Side-chain replacements in a minibinder against MsrA

The starting design is a 66-residue minibinder with three helices, and its target is the bacterial peptide methionine sulfoxide reductase MsrA. Every structure and outcome described here is a computed prediction, and none has been measured.

Target sequence: MKKFFLLLMALMLISCSGQEQRPINKKLKKMNIDKNNLEYIVFGGGCFWCVESCFNMLNGVDKAVSGYSGGHTKNPTYEEVCTGETGHAEVVQIAYDPQIISYEQLMEVFFFLHDPTQLNRQGNDIGTQYRSVIFYKDEAEKQKAEAALKKSEESGKWPGKYVTEFAQLEKFWPAETYHQGYYWENPNTPYCSAVVGPKIQKFKDYFGEKGWLKPEEN

Starting design: GLSEEETIRLIERVFDAVLRRYPGNPEILKAAREFLLKQFRETADGRIRQALQEYLVRVYRVLKAN

Backbone model:
Amino acid sequence: MKKFFLLLMALMLISCSGQEQRPINKKLKKMNIDKNNLEYIVFGGGCFWCVESCFNMLNGVDKAVSGYSGGHTKNPTYEEVCTGETGHAEVVQIAYDPQIISYEQLMEVFFFLHDPTQLNRQGNDIGTQYRSVIFYKDEAEKQKAEAALKKSEESGKWPGKYVTEFAQLEKFWPAETYHQGYYWENPNTPYCSAVVGPKIQKFKDYFGEKGWLKPEEN
Amino acid sequence: GLSEEETIRLIERVFDAVLRRYPGNPEILKAAREFLLKQFRETADGRIRQALQEYLVRVYRVLKAN
């Protein structure tokens, strides 16, 4: 019954639809990012290429940067982090304008993009560097992160016990230049086409429908 | 082409030999590291990725010991 009704609604939308028939997006046109009021968050949920690419597509995000955090070594390199011996996670630092996109919206995206029930892994990416982790800057942010996790658990999207680590942010280390924007420069490698691309497409479908994505240029 | 198991065996044979024969040769070990990193970044197969990561760690440790 519900699928039949949804099909009828889809057919009606197809017959009436066009880019011009999304007035909510125009009404919700985001203000220009105010670079004087950017806030920063850091978290990890598997390979940082997918996370970085998706967050850079969100309206209100100034920049998502791939990097490392949570380990005991300084100036880590990708090869060092890949050993699993540095304690670092692959993470993304998100600079965002809270007047345009909220912490809660960013955390909804975070818990959409990765399975937070997989201890020290994300799919076939095995190791502590791929762990689900949220780095908070203070107690207020920790409480927001805990609330976001609880909301995600209540949604039922990921059945199982969440293993997301909460840790205080000490230092964010940007990854090597070739990691930044990697998916867009290398979409056809076997890993990107089999793992990253499908995640990005699911992200675009879901959050595009919600109106949270940046407009595509031309 | 090679099966998953055949590919893993090939990785093991090649890089075991590299580590055994050239443990004091940083130029060869760095080339091995770059090859392993490239394959690791590009491979989607989980078991092959694990094998590549294991040898990446072993080559890194030998390079660091020099």

The binder sits on the target through helices 2 and 3. On helix 2, R33 forms a salt bridge with target E79, L37 rests against target Y78 and E79, and R41 lies against target W49, Y78 and Y178. The backbone of binder E42 hydrogen-bonds to that of target Y191.

On helix 3, R49 pairs with target D125 and leans on target Y191, while Q53 hydrogen-bonds to the backbone of target C82. Binder V57 and Y60 cover target T83, with Y60 also reaching target E80, and binder R61 pairs with target E85.

Each step makes replacements in the template, meaning the best design so far. Replacements always refer to binder positions.

Step 1. F40Y/D45N is a predicted loss for binding. In the template, F40 on helix 2 only grazes target Y78, C82 and Y130, and the binder's loop residue D45 has no lasting contact. The replacements add a hydroxyl to the ring and remove a negative charge from the loop. The variant cannot be placed on the target with confidence, so there are no new contacts to explain the loss. The starting design remains the template.

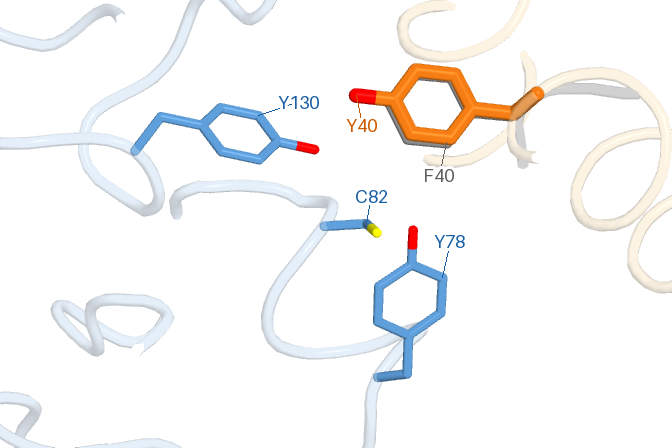
F40Y is overlaid on the template's pose near target Y78, C82 and Y130, with the old side chain in gray, the new one in orange and target residues in blue. Here and below, any dashes link polar atoms that lie close in one sampled model; the description keeps to bonds found in a majority of the models.

Step 2. With P26V/F40Y, the binder is predicted to hold the target more loosely. The same tyrosine now comes with the removal of a helix 2 proline that has no regular partner on the target. Again no reliable pose emerges, and the pair is dropped. F40Y is common to both losses, which casts suspicion on it in this template, but neither step tests it alone.

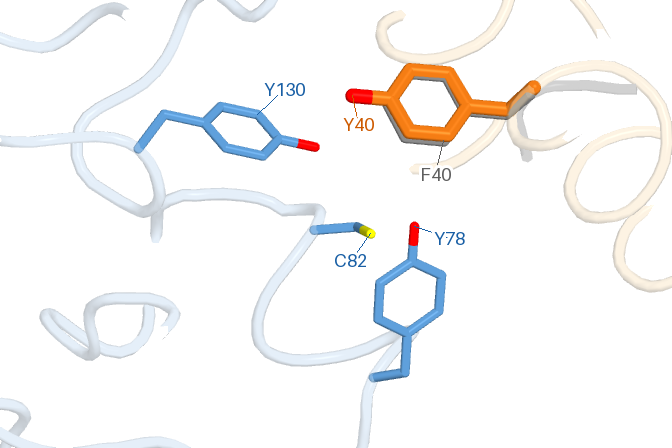
F40Y is shown on the template's pose beside target Y78, C82 and Y130.

Step 3. The computed effect of E42K/Q53H is unfavorable for binding. Both original residues hydrogen-bond to the target's backbone, E42 at Y191 and Q53 at C82. Lysine reverses the charge at position 42, and histidine puts a rigid ring in place of a flexible amide. Either could disturb the fit, but the variant's placement is too uncertain to say which. Neither is kept.

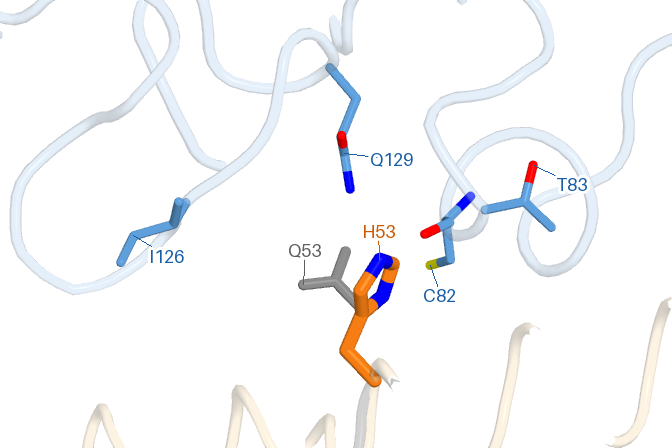
Q53H is superimposed on the template's pose among target C82, T83, I126 and Q129.

Step 4. Against the target, the A44Q/Q50I variant is expected to perform worse than the template. Binder A44, in a loop, brushes target N124, P190, Y191 and A194, while Q50 on helix 3 just reaches target I126. Glutamine may be too large for the space around the alanine, although without a trustworthy pose this is conjecture. The template stays as it is.

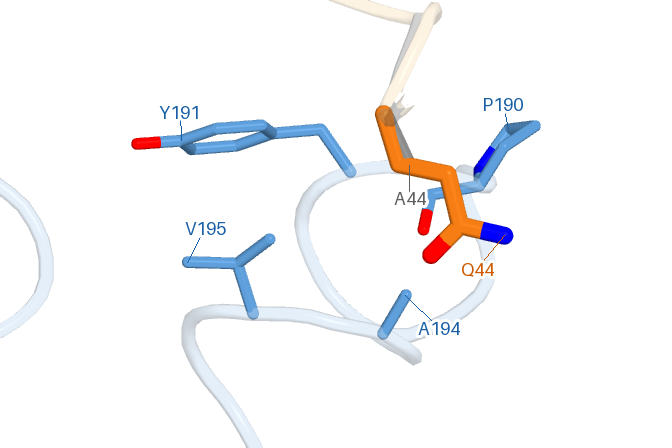
A44Q is laid onto the template's pose near target P190, Y191, A194 and V195.

Step 5. Against the template, T43W/Y60R likely loses on predicted binding. The binder's loop residue T43 makes only glancing contact with target Y191, whereas Y60 lies against target E80 and T83. Arginine might seem a natural partner for that glutamate, but it costs an aromatic ring, and tryptophan adds considerable bulk to the loop. No dependable pose shows which matters, and both are discarded.

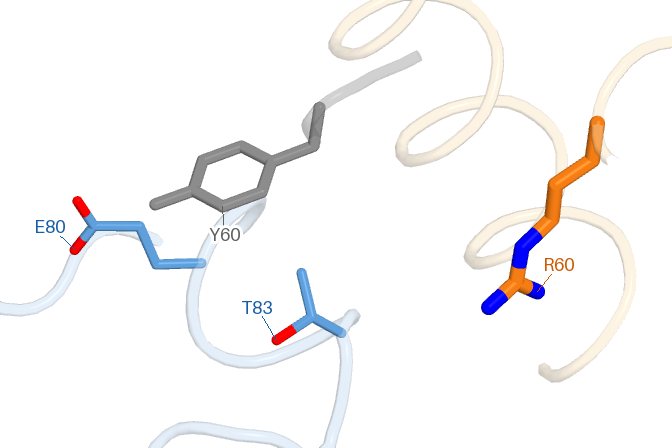
Y60R is overlaid on the template's pose next to target E80 and T83.

Step 6. Modelled binding after L37V/G46I is stronger. On helix 2, the smaller valine keeps leucine's contacts with target Y78 and E79. On helix 3, G46 hardly reaches target N124, but isoleucine settles against both N124 and I126. The pose also shifts, and helix 1 gains contacts: binder L10 meets target L11, and binder V14 meets target L7 and L11. Added nonpolar contact plausibly explains the gain, though the credit cannot be divided between the replacements. This variant becomes the template.

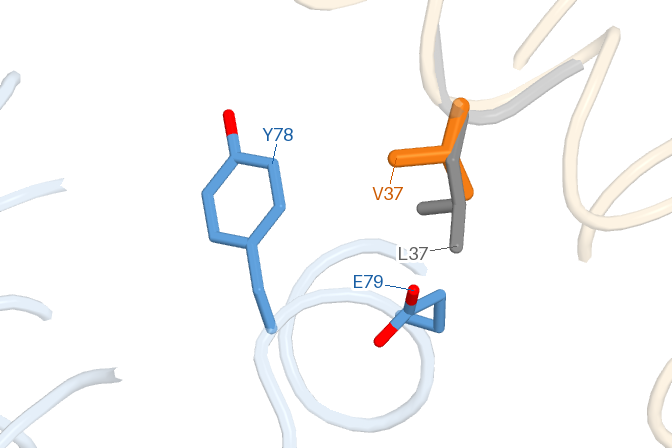
L37V is shown beside target Y78 and E79, with the old binder laid onto the new pose.

Step 7. F40Y/R41M is a large predicted gain for binding. Binder F40 now rests on target C82, and tyrosine keeps that contact while adding a hydrogen bond to target Y130. Binder R41 touches target W49 and Y78, and methionine extends this to target Y178, H179 and Y182. A flexible, uncharged, sulfur-containing side chain probably suits this aromatic pocket better than a charged one. Binder L56 loses its contact with target C82, but the pair is carried forward. F40Y also appears in two earlier losses, so its value may depend on the shifted pose, or M41 may supply most of the gain.

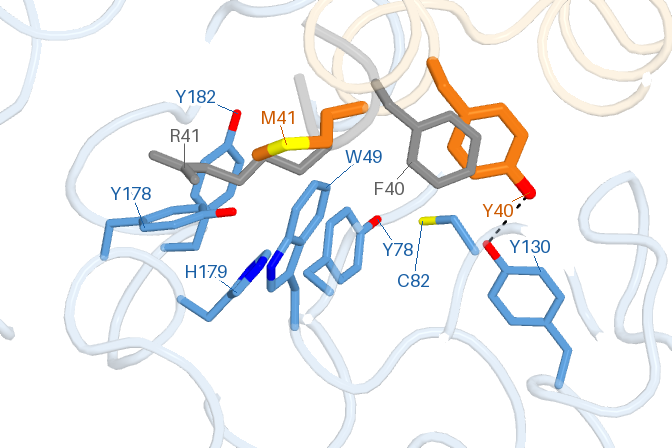
F40Y and R41M are shown with target W49, Y78, C82, Y130, Y178, H179 and Y182.

Step 8. With E27M, the binder is predicted to hold the target about as well as the template does. Neither glutamate nor methionine at this helix 2 position makes a persistent contact, which probably explains the tie. Elsewhere, binder F15 picks up a contact with target L8, to no evident benefit. The template keeps E27.

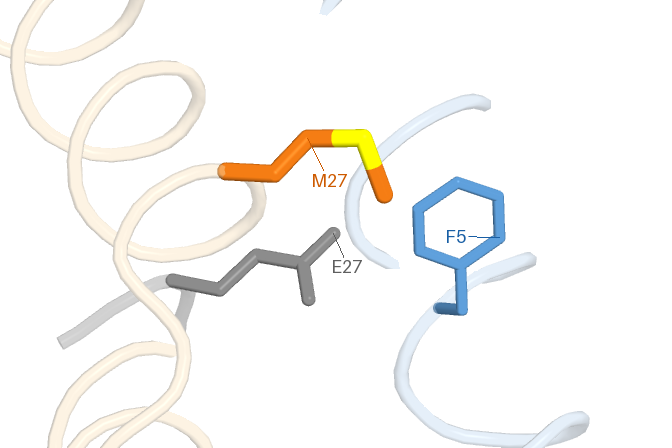
E27M is shown with target F5.

Step 9. The computed effect of Q53L is strongly unfavorable for binding. Glutamine hydrogen-bonds to the backbone of target C82, whereas leucine has no polar side-chain group and merely skims target C82 and I126. Binder F15 again meets target L8, without making up the difference. Because this replacement stands alone, it suggests that the site needs a well-positioned polar group. Q53 stays.

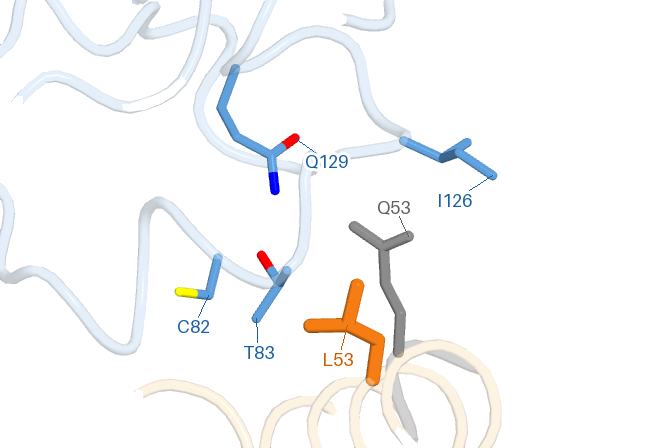
Q53L is shown among target C82, T83, I126 and Q129.

Step 10. Against the target, the Q53Y variant is expected to perform far worse than the template. Tyrosine lies against target C82 and T83 and hydrogen-bonds to the backbone of T83. However, the original bond to C82 is gone, and binder I46 loses touch with target I126. The likely lesson is that hydrogen bonds are not interchangeable, especially when the new one comes with a bulky ring that disturbs nearby packing. The template is unchanged.

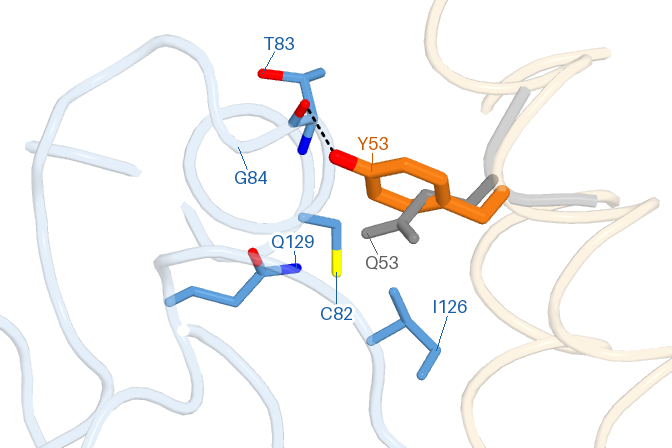
Q53Y is shown among target C82, T83, G84, I126 and Q129.

Step 11. Against the template, A32D/R49K likely loses on predicted binding. Position 32 has no stable contact before or after. Binder R49 forms a salt bridge with target D125 and leans on target Y191, while lysine only brushes those two and target Y130. Lysine keeps the charge but lacks arginine's reach and flat guanidinium group, which may account for the loss. Aspartate could also weaken helix 2, so the cause is not isolated. Both are dropped.

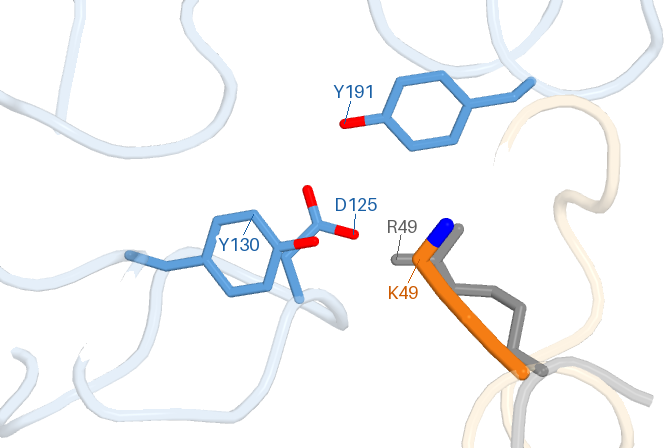
R49K is shown near target D125, Y130 and Y191, with the old binder laid onto the new pose.

Step 12. Modelled binding after E42F is stronger. In the template, E42 touches target T189 and shares a backbone hydrogen bond with target Y191. Phenylalanine preserves both and adds contact with target P190. Aromatic rings often sit well against proline, so this added packing is a reasonable explanation, perhaps helped by the removal of a charge. E42F joins the template.

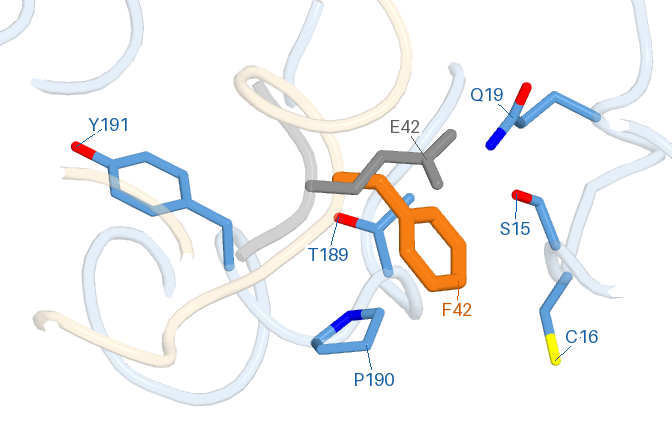
E42F is shown with target S15, C16, Q19, T189, P190 and Y191.

Step 13. V37L/Q53R is a large predicted loss for binding. Restoring leucine at position 37 leaves the same partners, target Y78 and E79. Arginine at position 53 still hydrogen-bonds to the backbone of target C82 and adds a bond to that of target I126, while binder Y22 loses contact with target M1. These contacts do not readily explain so large a loss. Arginine's size or charge may be unsuitable even with the bond intact, or leucine may undo part of the gain from step 6. Neither is kept.

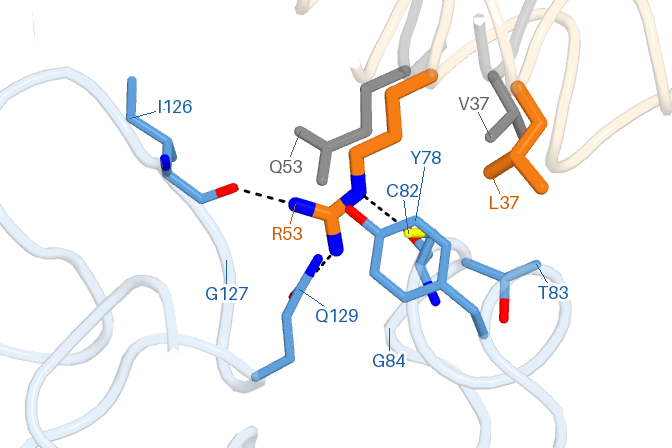
V37L and Q53R are shown with target Y78, C82, T83, I126 and Q129.

Step 14. With F42Y/L56Y, the binder is predicted to hold the target much more loosely. Tyrosine at position 42 keeps the contacts of phenylalanine. On helix 3, L56 only grazes target C82 and T83, whereas tyrosine presses against both and against target E79, hydrogen-bonding to the E79 backbone. That glutamate gains a salt bridge with binder R33 and loses contact with binder V37. The richer contacts do not account for the result, although crowding or a poorly accommodated hydroxyl might. The template stands.

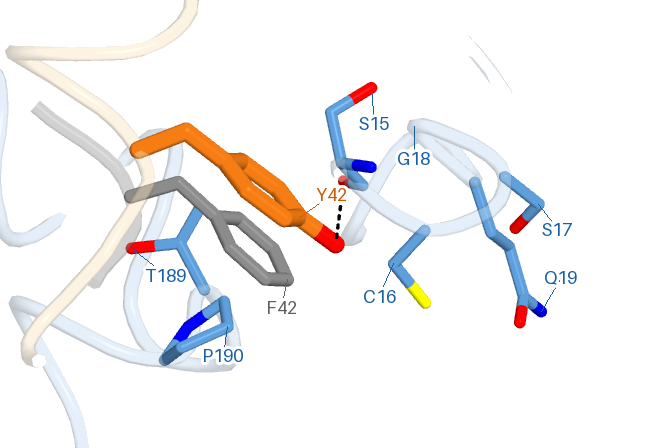
F42Y is shown near target S15, C16, S17, G18, Q19, T189 and P190.

Step 15. The computed effect of T43I/R61Y is strongly unfavorable for binding. Binder T43 lightly touches target Y191, and binder R61 forms a salt bridge with target E85 that tyrosine cannot reproduce. Losing this charge pair is a plausible cause, but the variant has no reliable pose, and the loop replacement may contribute. Both are set aside.

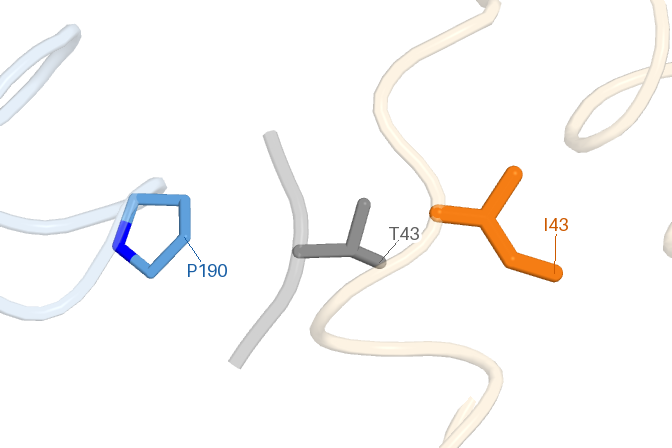
T43I is overlaid on the template's pose beside target P190.

The best design overall is the template from step 12, which carries L37V/F40Y/R41M/E42F/G46I. It is predicted to bind far better than the starting design, and its interface is modelled with confidence.

Final design: GLSEEETIRLIERVFDAVLRRYPGNPEILKAAREFLVKQYMFTADIRIRQALQEYLVRVYRVLKAN

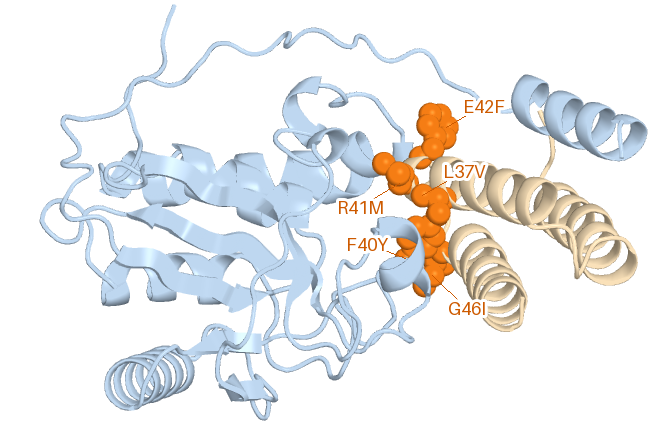
The whole final complex is shown with the target in pale blue, the binder in pale orange and the side chains that differ from the start as orange spheres.

Against this target, the predictions favor uncharged, largely nonpolar side chains toward the end of binder helix 2. These are valine at 37 against target Y78 and E79, tyrosine at 40 bonding to target Y130, methionine at 41 in the aromatic pocket, and phenylalanine at 42 against target P190. Isoleucine at 46 continues this surface onto helix 3, against target N124. Only F42 shows its benefit alone, as the others arrive in pairs. Binder L10, V14, V18, Y22, I28 and F35 also meet the target's hydrophobic N-terminal segment, though no step tests those positions.

Along the rest of helix 3, the predictions favor keeping the original contacts: above all glutamine at 53 for the backbone of target C82, then arginines at 49 and 61 for target D125 and E85, with V57 and Y60 over target T83. They argue against leucine or tyrosine at 53. On the weaker evidence of paired replacements, they also argue against histidine or arginine there, lysine at 49, larger hydrophobic residues at 43, and tyrosines at 42 and 56 together.